# Minibinder variants against an AP complex sigma subunit

The target is the AP complex subunit sigma from Mesangiospermae.

Target sequence: MIKAVLVLNTEGKPRLAKFYQFQSVEKQHEAIRNVFSVLCCRPEHVSNFVDAESFFGPDSRLVYKHFATLYFMFIFDSSENELAMLDLIQVFVETLDKCFRNVCELDIVFNYSKMHTILDEIILGGQVLETSSNEVMKAIEEISRLESASNAINLVPKSVSGWRSR

Starting binder: GFEEEYRIIMDALENDDSETEVMLHFDQFFIAYFEEKRRLRREGDFKNLRKAKRKYKRAWRRLIRFFLSQ

A model of the two together, with the target as the first chain:
């Protein structure tokens, strides 16, 4: 299963952190500090795969991708294929690029609900749901359409899909 | 649950906790908000759904203000 998804800036500060297994915020903070200390020193030509046991416990592996000003990371166990996890990061980044064009850390913060909606269409409860950025985009558009229909039925709550705060 | 996570993130934002702690608490709060929203909608509790949405908007606006001040 996927244990966590992290998006860090170039200073190692999280802009999105989703842990699919329970961890206290203190332990999450420690893990992020330790992971970034390793990543910030890695040469670009070296493998994007990192043994994550010292950060996330036994049977933990990490794959990352540096895109623009952000580090995108998946932490997972041995039930997941490493190359498939690298491809999944690419799906996530491609979907974000389709949504925001040259995604930056402020896009994440300003569109926090949409970011989580996108991620939930790719990974739910640590399980991979979709591996095609085009299919993810279709799902996101359908969610937006259904929310508009739901708002027409309900007088008050609007835009809870995370794509738009109405 | 949601009410406790709301209290935690609002305290973190008011006490100027580190960026990392603020973001980690907001991620937990968002998960709790999303679950609470789904439950209230399923139960048809639109009064409390409105209250939960207002709390989310308040927390999110403070988060934006926090980041713009960094």
């Amino acid at each position: 299963m996927i244990k966590a998804v992290l998006v860090l800036n170039t200073e190692g500060k999280p802009r999105l952190a989703k842990f699919y297994q329970f961890q206290s915020v203190e332990k999450q903070h420690e893990a992020i500090r330790n992971v970034f200390s390793v990543l910030c020193c890695r040469p670009e030509h070296v493998s994007n795969f990192v043994d994550a046991e010292s950060f996330f416990g036994p049977d933990s592996r990490l794959v990352y991708k540096h895109f623009a000003t952000l580090y995108f990371m998946f932490i997972f166990d041995s039930s997941e294929n490493e190359l498939a996890m690298l491809d999944l990061i690419q799906v996530f980044v491609e979907t974000l690029d389709k949504c925001f064009r040259n995604v930056c850390e402020l896009d994440i913060v300003f569109n926090y609900s949409k970011m989580h909606t996108i991620l939930d269409e790719i990974i739910l409860g640590g399980q991979v749901l979709e591996t095609s950025s085009n299919e993810v985009m279709k799902a996101i558009e359908e969610i937006s359409r259904l929310e508009s229909a739901s708002n027409a039925i309900n007088l008050v709550p609007k835009s809870v899909s995370g794509w738009r705060s109405r | 649950g949601f009410e406790e996570e709301y209290r935690i993130i609002m305290d973190a934002l008011e006490n100027d906790d580190s960026e990392t702690e603020v973001m980690l608490h907001f991620d937990q709060f968002f998960i709790a908000y999303f679950e609470e929203k789904r439950r209230l909608r399923r139960e048809g509790d639109f009064k409390n759904l409105r209250k939960a949405k207002r709390k989310y908007k308040r927390a999110w606006r403070r988060l934006i203000r926090f980041f713009l001040s960094q």

All structures and binding outcomes here are computational predictions, not measurements.

Step 1. The binder mutations E19F and L68K are together predicted to be damaging, so the starting design remains the baseline. E19, in helix 2, forms a salt bridge with target R15, while L68, in helix 3, only grazes target F110. The variant cannot be placed reliably. Losing the bridge is a plausible cause, but neither mutation is isolated.

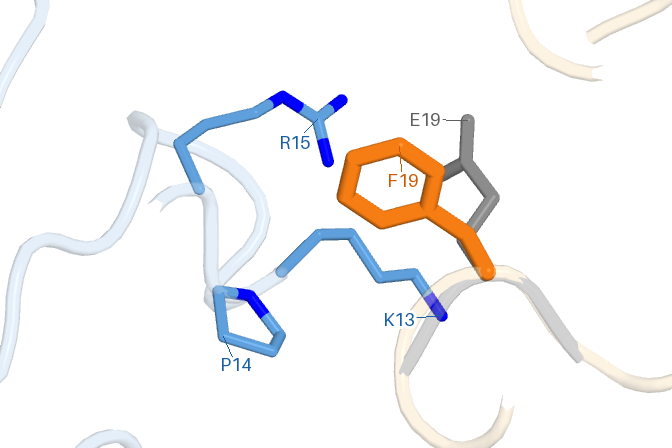
E19F overlaid on the earlier pose, with the old side chain gray, the new one orange, and target K13, P14 and R15 blue. Here and below, any dashes link polar atoms that lie close in one sampled model; only those that persist from model to model count as bonds in the text.

Step 2. W60H ranks far higher and becomes the baseline. In helix 3, histidine hydrogen-bonds to the backbone of target V109 and rests against target F110, just as tryptophan does, while binder I64 loses contact with target V109. The smaller, more polar ring may fit more easily, but the contacts do not explain so large a gain.

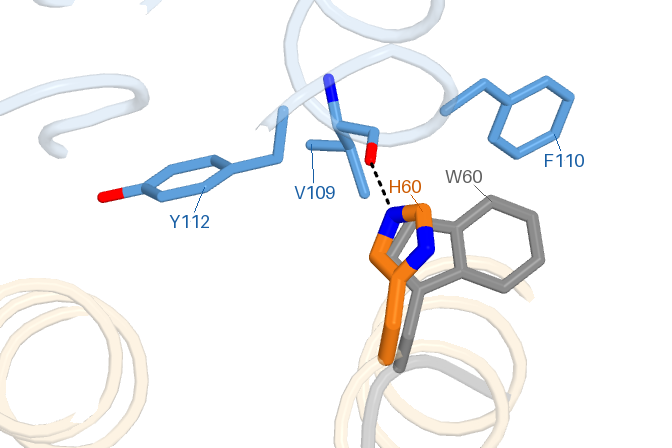
W60H beside target V109, F110 and Y112.

Step 3. F30R underperforms the baseline in silico. The helix 2 phenylalanine lies against target Y112, S113 and H116. Arginine hydrogen-bonds to that histidine, but loses the serine contact and brings its positive charge near target K18. The binder shifts, and its Y56 bonds to target S113. Repulsion and lost aromatic packing probably outweigh the new bonds.

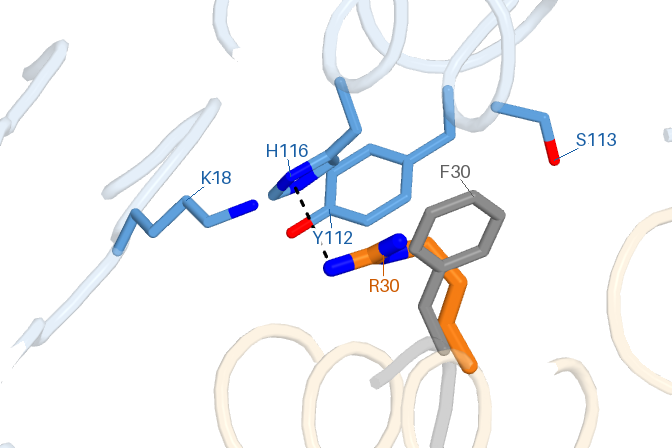
F30R with target K18, Y112, S113 and H116.

Step 4. T20W is expected to hurt and is dropped. Threonine, in helix 2, touches target P14 and H29; tryptophan also reaches target G12, K13, I32 and R33. However, binder E21 and M23 lose contact with target H29 and Y112, respectively, suggesting that the bulky ring unsettles its neighbors.

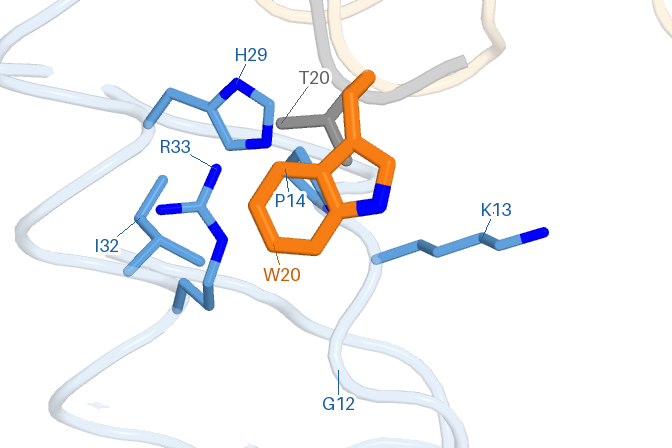
T20W among target G12, K13, P14, H29, I32 and R33.

Step 5. T20I combined with F67E ranks lower than the baseline. Isoleucine keeps threonine's contacts with target P14 and H29. In helix 3, glutamate still touches target V109 but replaces phenylalanine's packing against target R15 with a salt bridge. A charge beside valine may be costly, as may the lost hydroxyl at position 20.

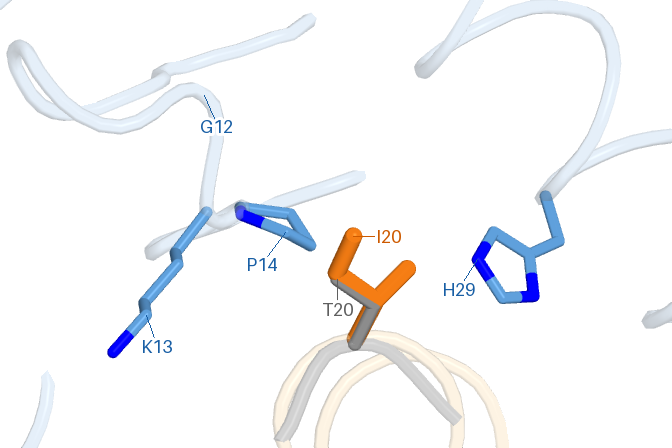
T20I near target G12, K13, P14 and H29.

Step 6. L24Q is predicted to be severely damaging. Leucine projects from helix 2 into a pocket lined by target P14, V25, Q28, H29 and I32. With glutamine, no dependable binding arrangement emerges, probably because a polar amide suits this largely nonpolar packing poorly.

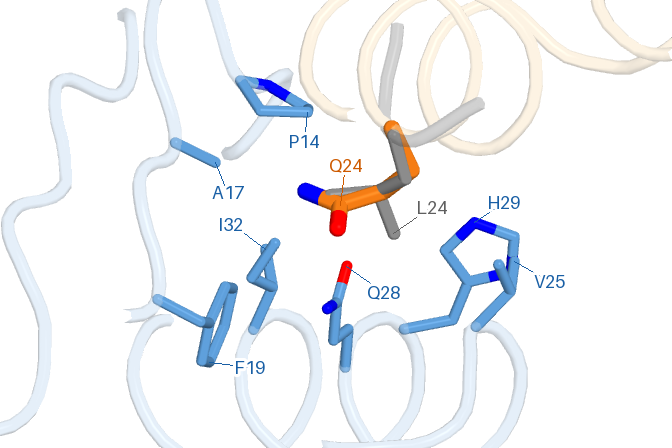
L24Q amid target residues including P14, V25, Q28, H29 and I32.

Step 7. Together, E19Q and F67W underperform in silico. Glutamine touches target K13 and reduces the salt bridge with target R15 to a hydrogen bond. Tryptophan keeps phenylalanine's partners and adds target E105 and L106, while binder M23 loses target Y112. Either the lost charge or the added bulk could be responsible.

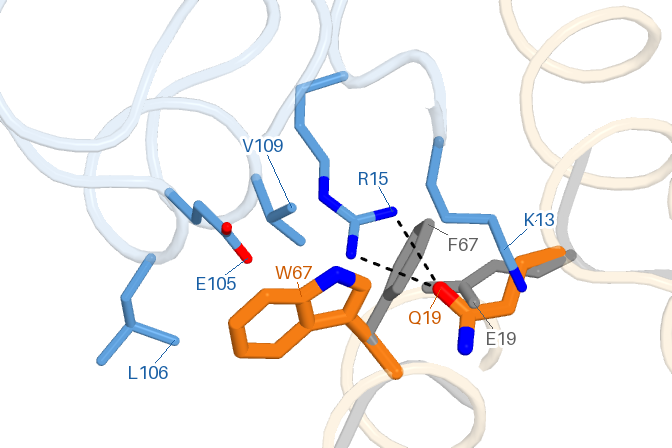
F67W and E19Q with target K13, R15, E105, L106 and V109.

Step 8. F26V with L68P ranks far lower. In the baseline, F26 of helix 2 leans on target Y112 and L68 brushes target F110; the variant's placement is uncertain. Valine removes an aromatic ring and proline may distort the end of helix 3, but their effects cannot be separated.

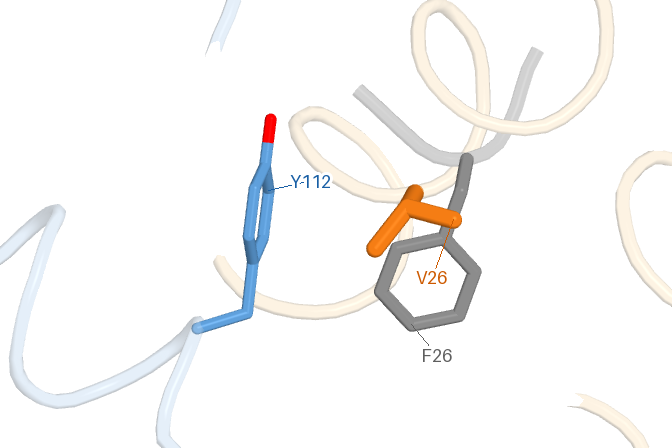
F26V next to target Y112.

Step 9. D27P is expected to hurt badly. Aspartate sits against target A17 and hydrogen-bonds to its backbone and to target Y112. The proline variant yields no convincing complex. Lacking a backbone amide hydrogen, proline likely disrupts helix 2 in the middle of the interface.

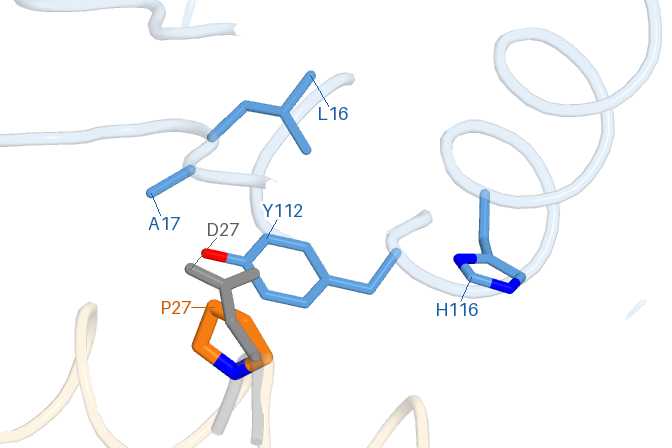
D27P alongside target L16, A17, Y112 and H116.

Step 10. F34L is predicted to be tolerated, ranking about level with the baseline, which stays in place. Both side chains only skim target D120 from helix 2, so the aromatic ring appears to contribute little here.

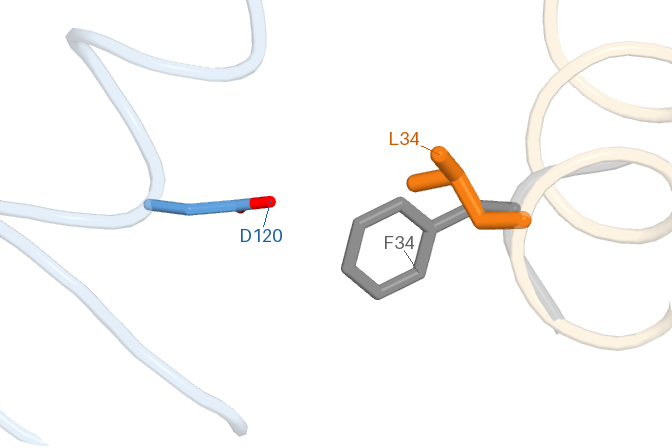
F34L beside target D120.

Step 11. R41K leaves the ranking essentially unchanged and is not carried forward. The mutation preserves a positive charge far along helix 2, where neither residue makes lasting contact with the target.

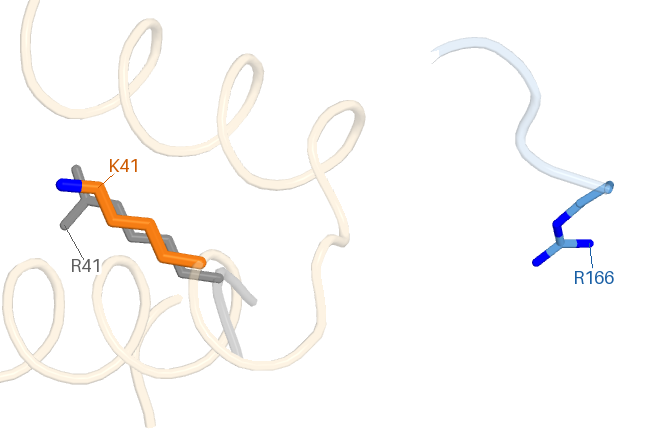
R41K shown with target R166.

Step 12. T20L underperforms heavily in silico. Threonine fits against target P14 and H29, whereas the leucine variant has no reliable placement. Larger hydrophobic residues seem unwelcome here, although size alone cannot explain why leucine fares worse than tryptophan.

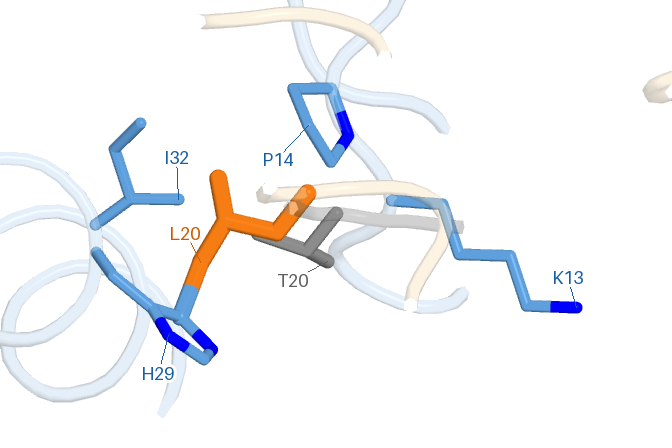
T20L near target K13, P14, H29 and I32.

Step 13. The pair T20D and D27A is predicted to be neutral, and the baseline stands. D20 retains contact with target P14 and H29, adding a hydrogen bond to the latter and a salt bridge with target K13. A27 still touches target A17 but gives up both of aspartate's hydrogen bonds. The mutations may each be harmless or may offset one another.

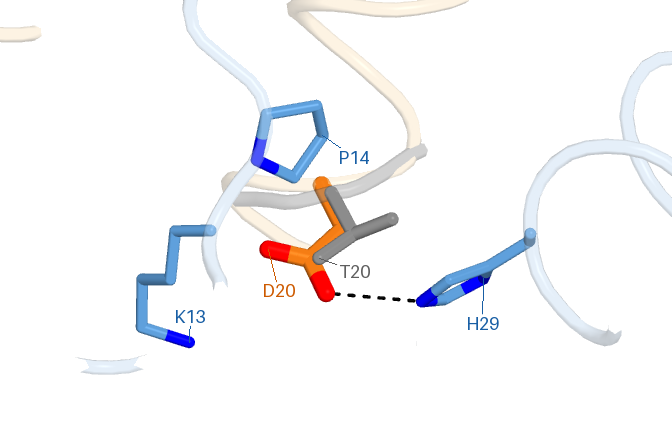
T20D with target K13, P14 and H29.

Step 14. L24Y together with R41D is expected to hurt greatly. L24 nestles among target P14, V25, Q28, H29 and I32, R41 has no consistent partner, and the variant cannot be positioned with confidence. Tyrosine is probably too large or polar for the pocket, though the charge reversal may contribute.

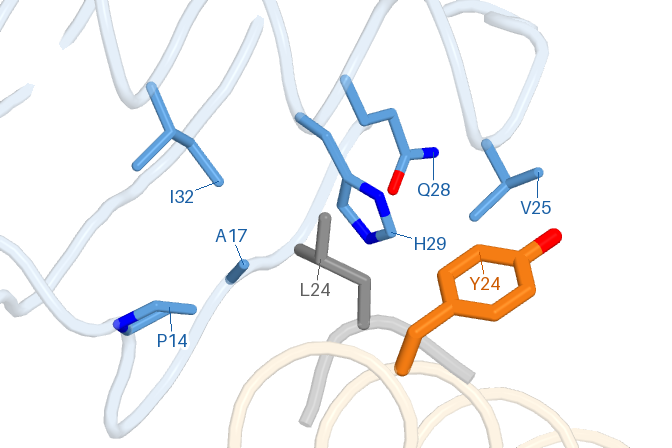
L24Y among target P14, A17, V25, Q28, H29 and I32.

Step 15. R41V ranks about the same as the baseline and is not kept. Arginine has no persistent target contact, and valine merely brushes target P157. The positive charge at this peripheral position therefore seems dispensable.

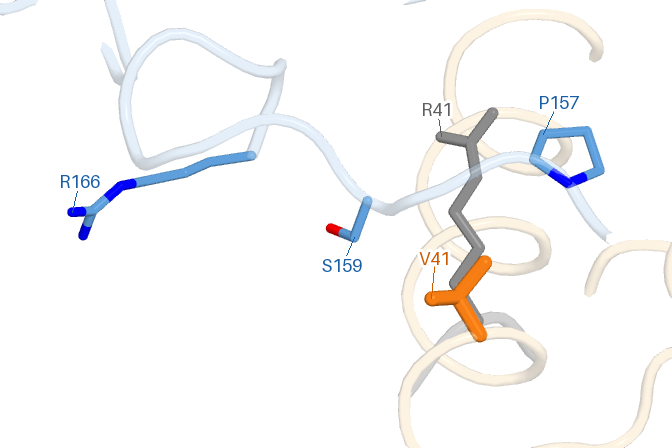
R41V shown with target P157, S159 and R166.

Step 16. I31D and F67L jointly outperform the baseline in silico, and both are carried forward. Where isoleucine has no regular partner, aspartate links helix 2 to target K18 through a salt bridge. Leucine keeps contact with target V109 but releases target R15. Binder E21 gains a hydrogen bond to target H29, binder I64 regains target V109, and binder M23 loses target Y112. The gain could reflect the new charge pair, a better seating of helix 3, or both.

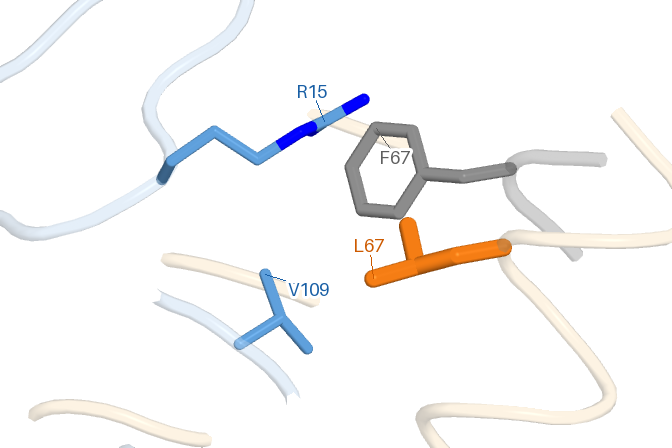
F67L beside target R15 and V109.

Step 17. E19Y is predicted to be strongly damaging. Glutamate touches target K13 and forms a salt bridge with target R15. Tyrosine contacts target K13 and P14 and hydrogen-bonds to the proline's backbone and to the arginine, but carries no charge. In line with the variants containing E19F and E19Q, this suggests that the salt bridge matters more than additional neutral contacts.

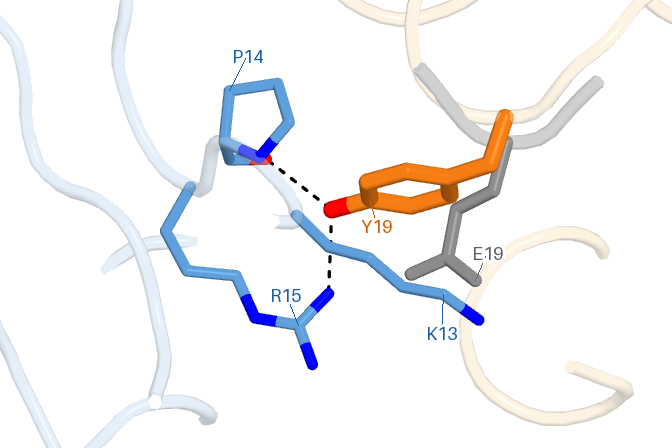
E19Y near target K13, P14 and R15.

Step 18. D27A alone is predicted to be advantageous and joins the baseline. Alanine stays against target A17 while losing the hydrogen bonds to its backbone and to target Y112. Binder Q28 now bonds to the backbone of target Q23 and touches target V25. Alanine favors helices and may avoid the cost of burying a charge. Step 13 includes T20D and uses a different baseline, either of which could explain the lack of gain there.

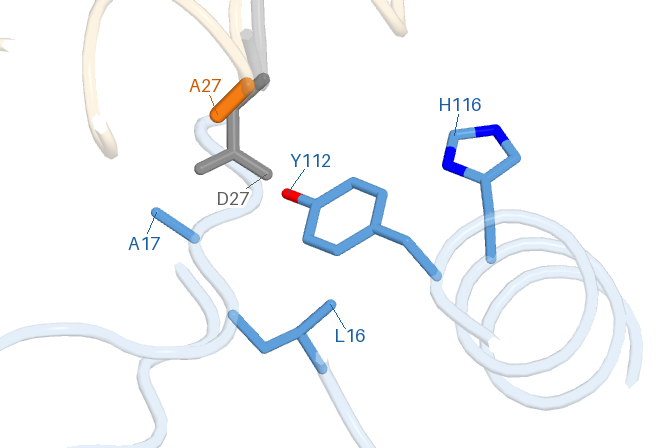
D27A alongside target L16, A17, Y112 and H116.

The best design carries D27A, I31D, W60H and F67L. It ranks far higher than the start, and its interface is predicted with confidence.

Final binder: GFEEEYRIIMDALENDDSETEVMLHFAQFFDAYFEEKRRLRREGDFKNLRKAKRKYKRAHRRLIRFLLSQ

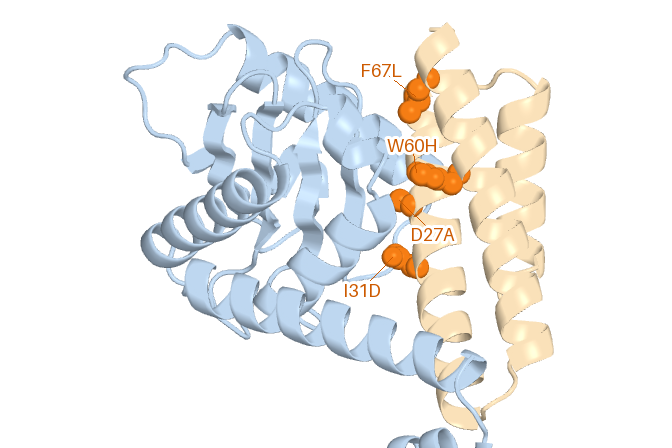
The final complex, with the target pale blue, the binder pale orange, and side chains that differ from the start as orange spheres.

Against this target, the predictions favor a nonpolar core on binder helix 2, flanked by acidic residues. Leucine at 24 fills the pocket around target P14, V25 and I32, alanine at 27 meets target A17, and phenylalanines at 26 and 30 lie against target Y112. Glutamate at 19 pairs with target R15 and aspartate at 31 with target K18, while position 20 appears to suit a small polar residue. On helix 3, histidine at 60, isoleucine at 64 and leucine at 67 cover the patch at target V109 and F110, although D31 and L67 are supported only as a pair. Binder positions 34 and 41 allow some variation.

The predictions disfavor removing the binder's charge at 19, large hydrophobic residues at 20, polar or bulkier replacements at 24, arginine at 30, and proline within the contacting helices.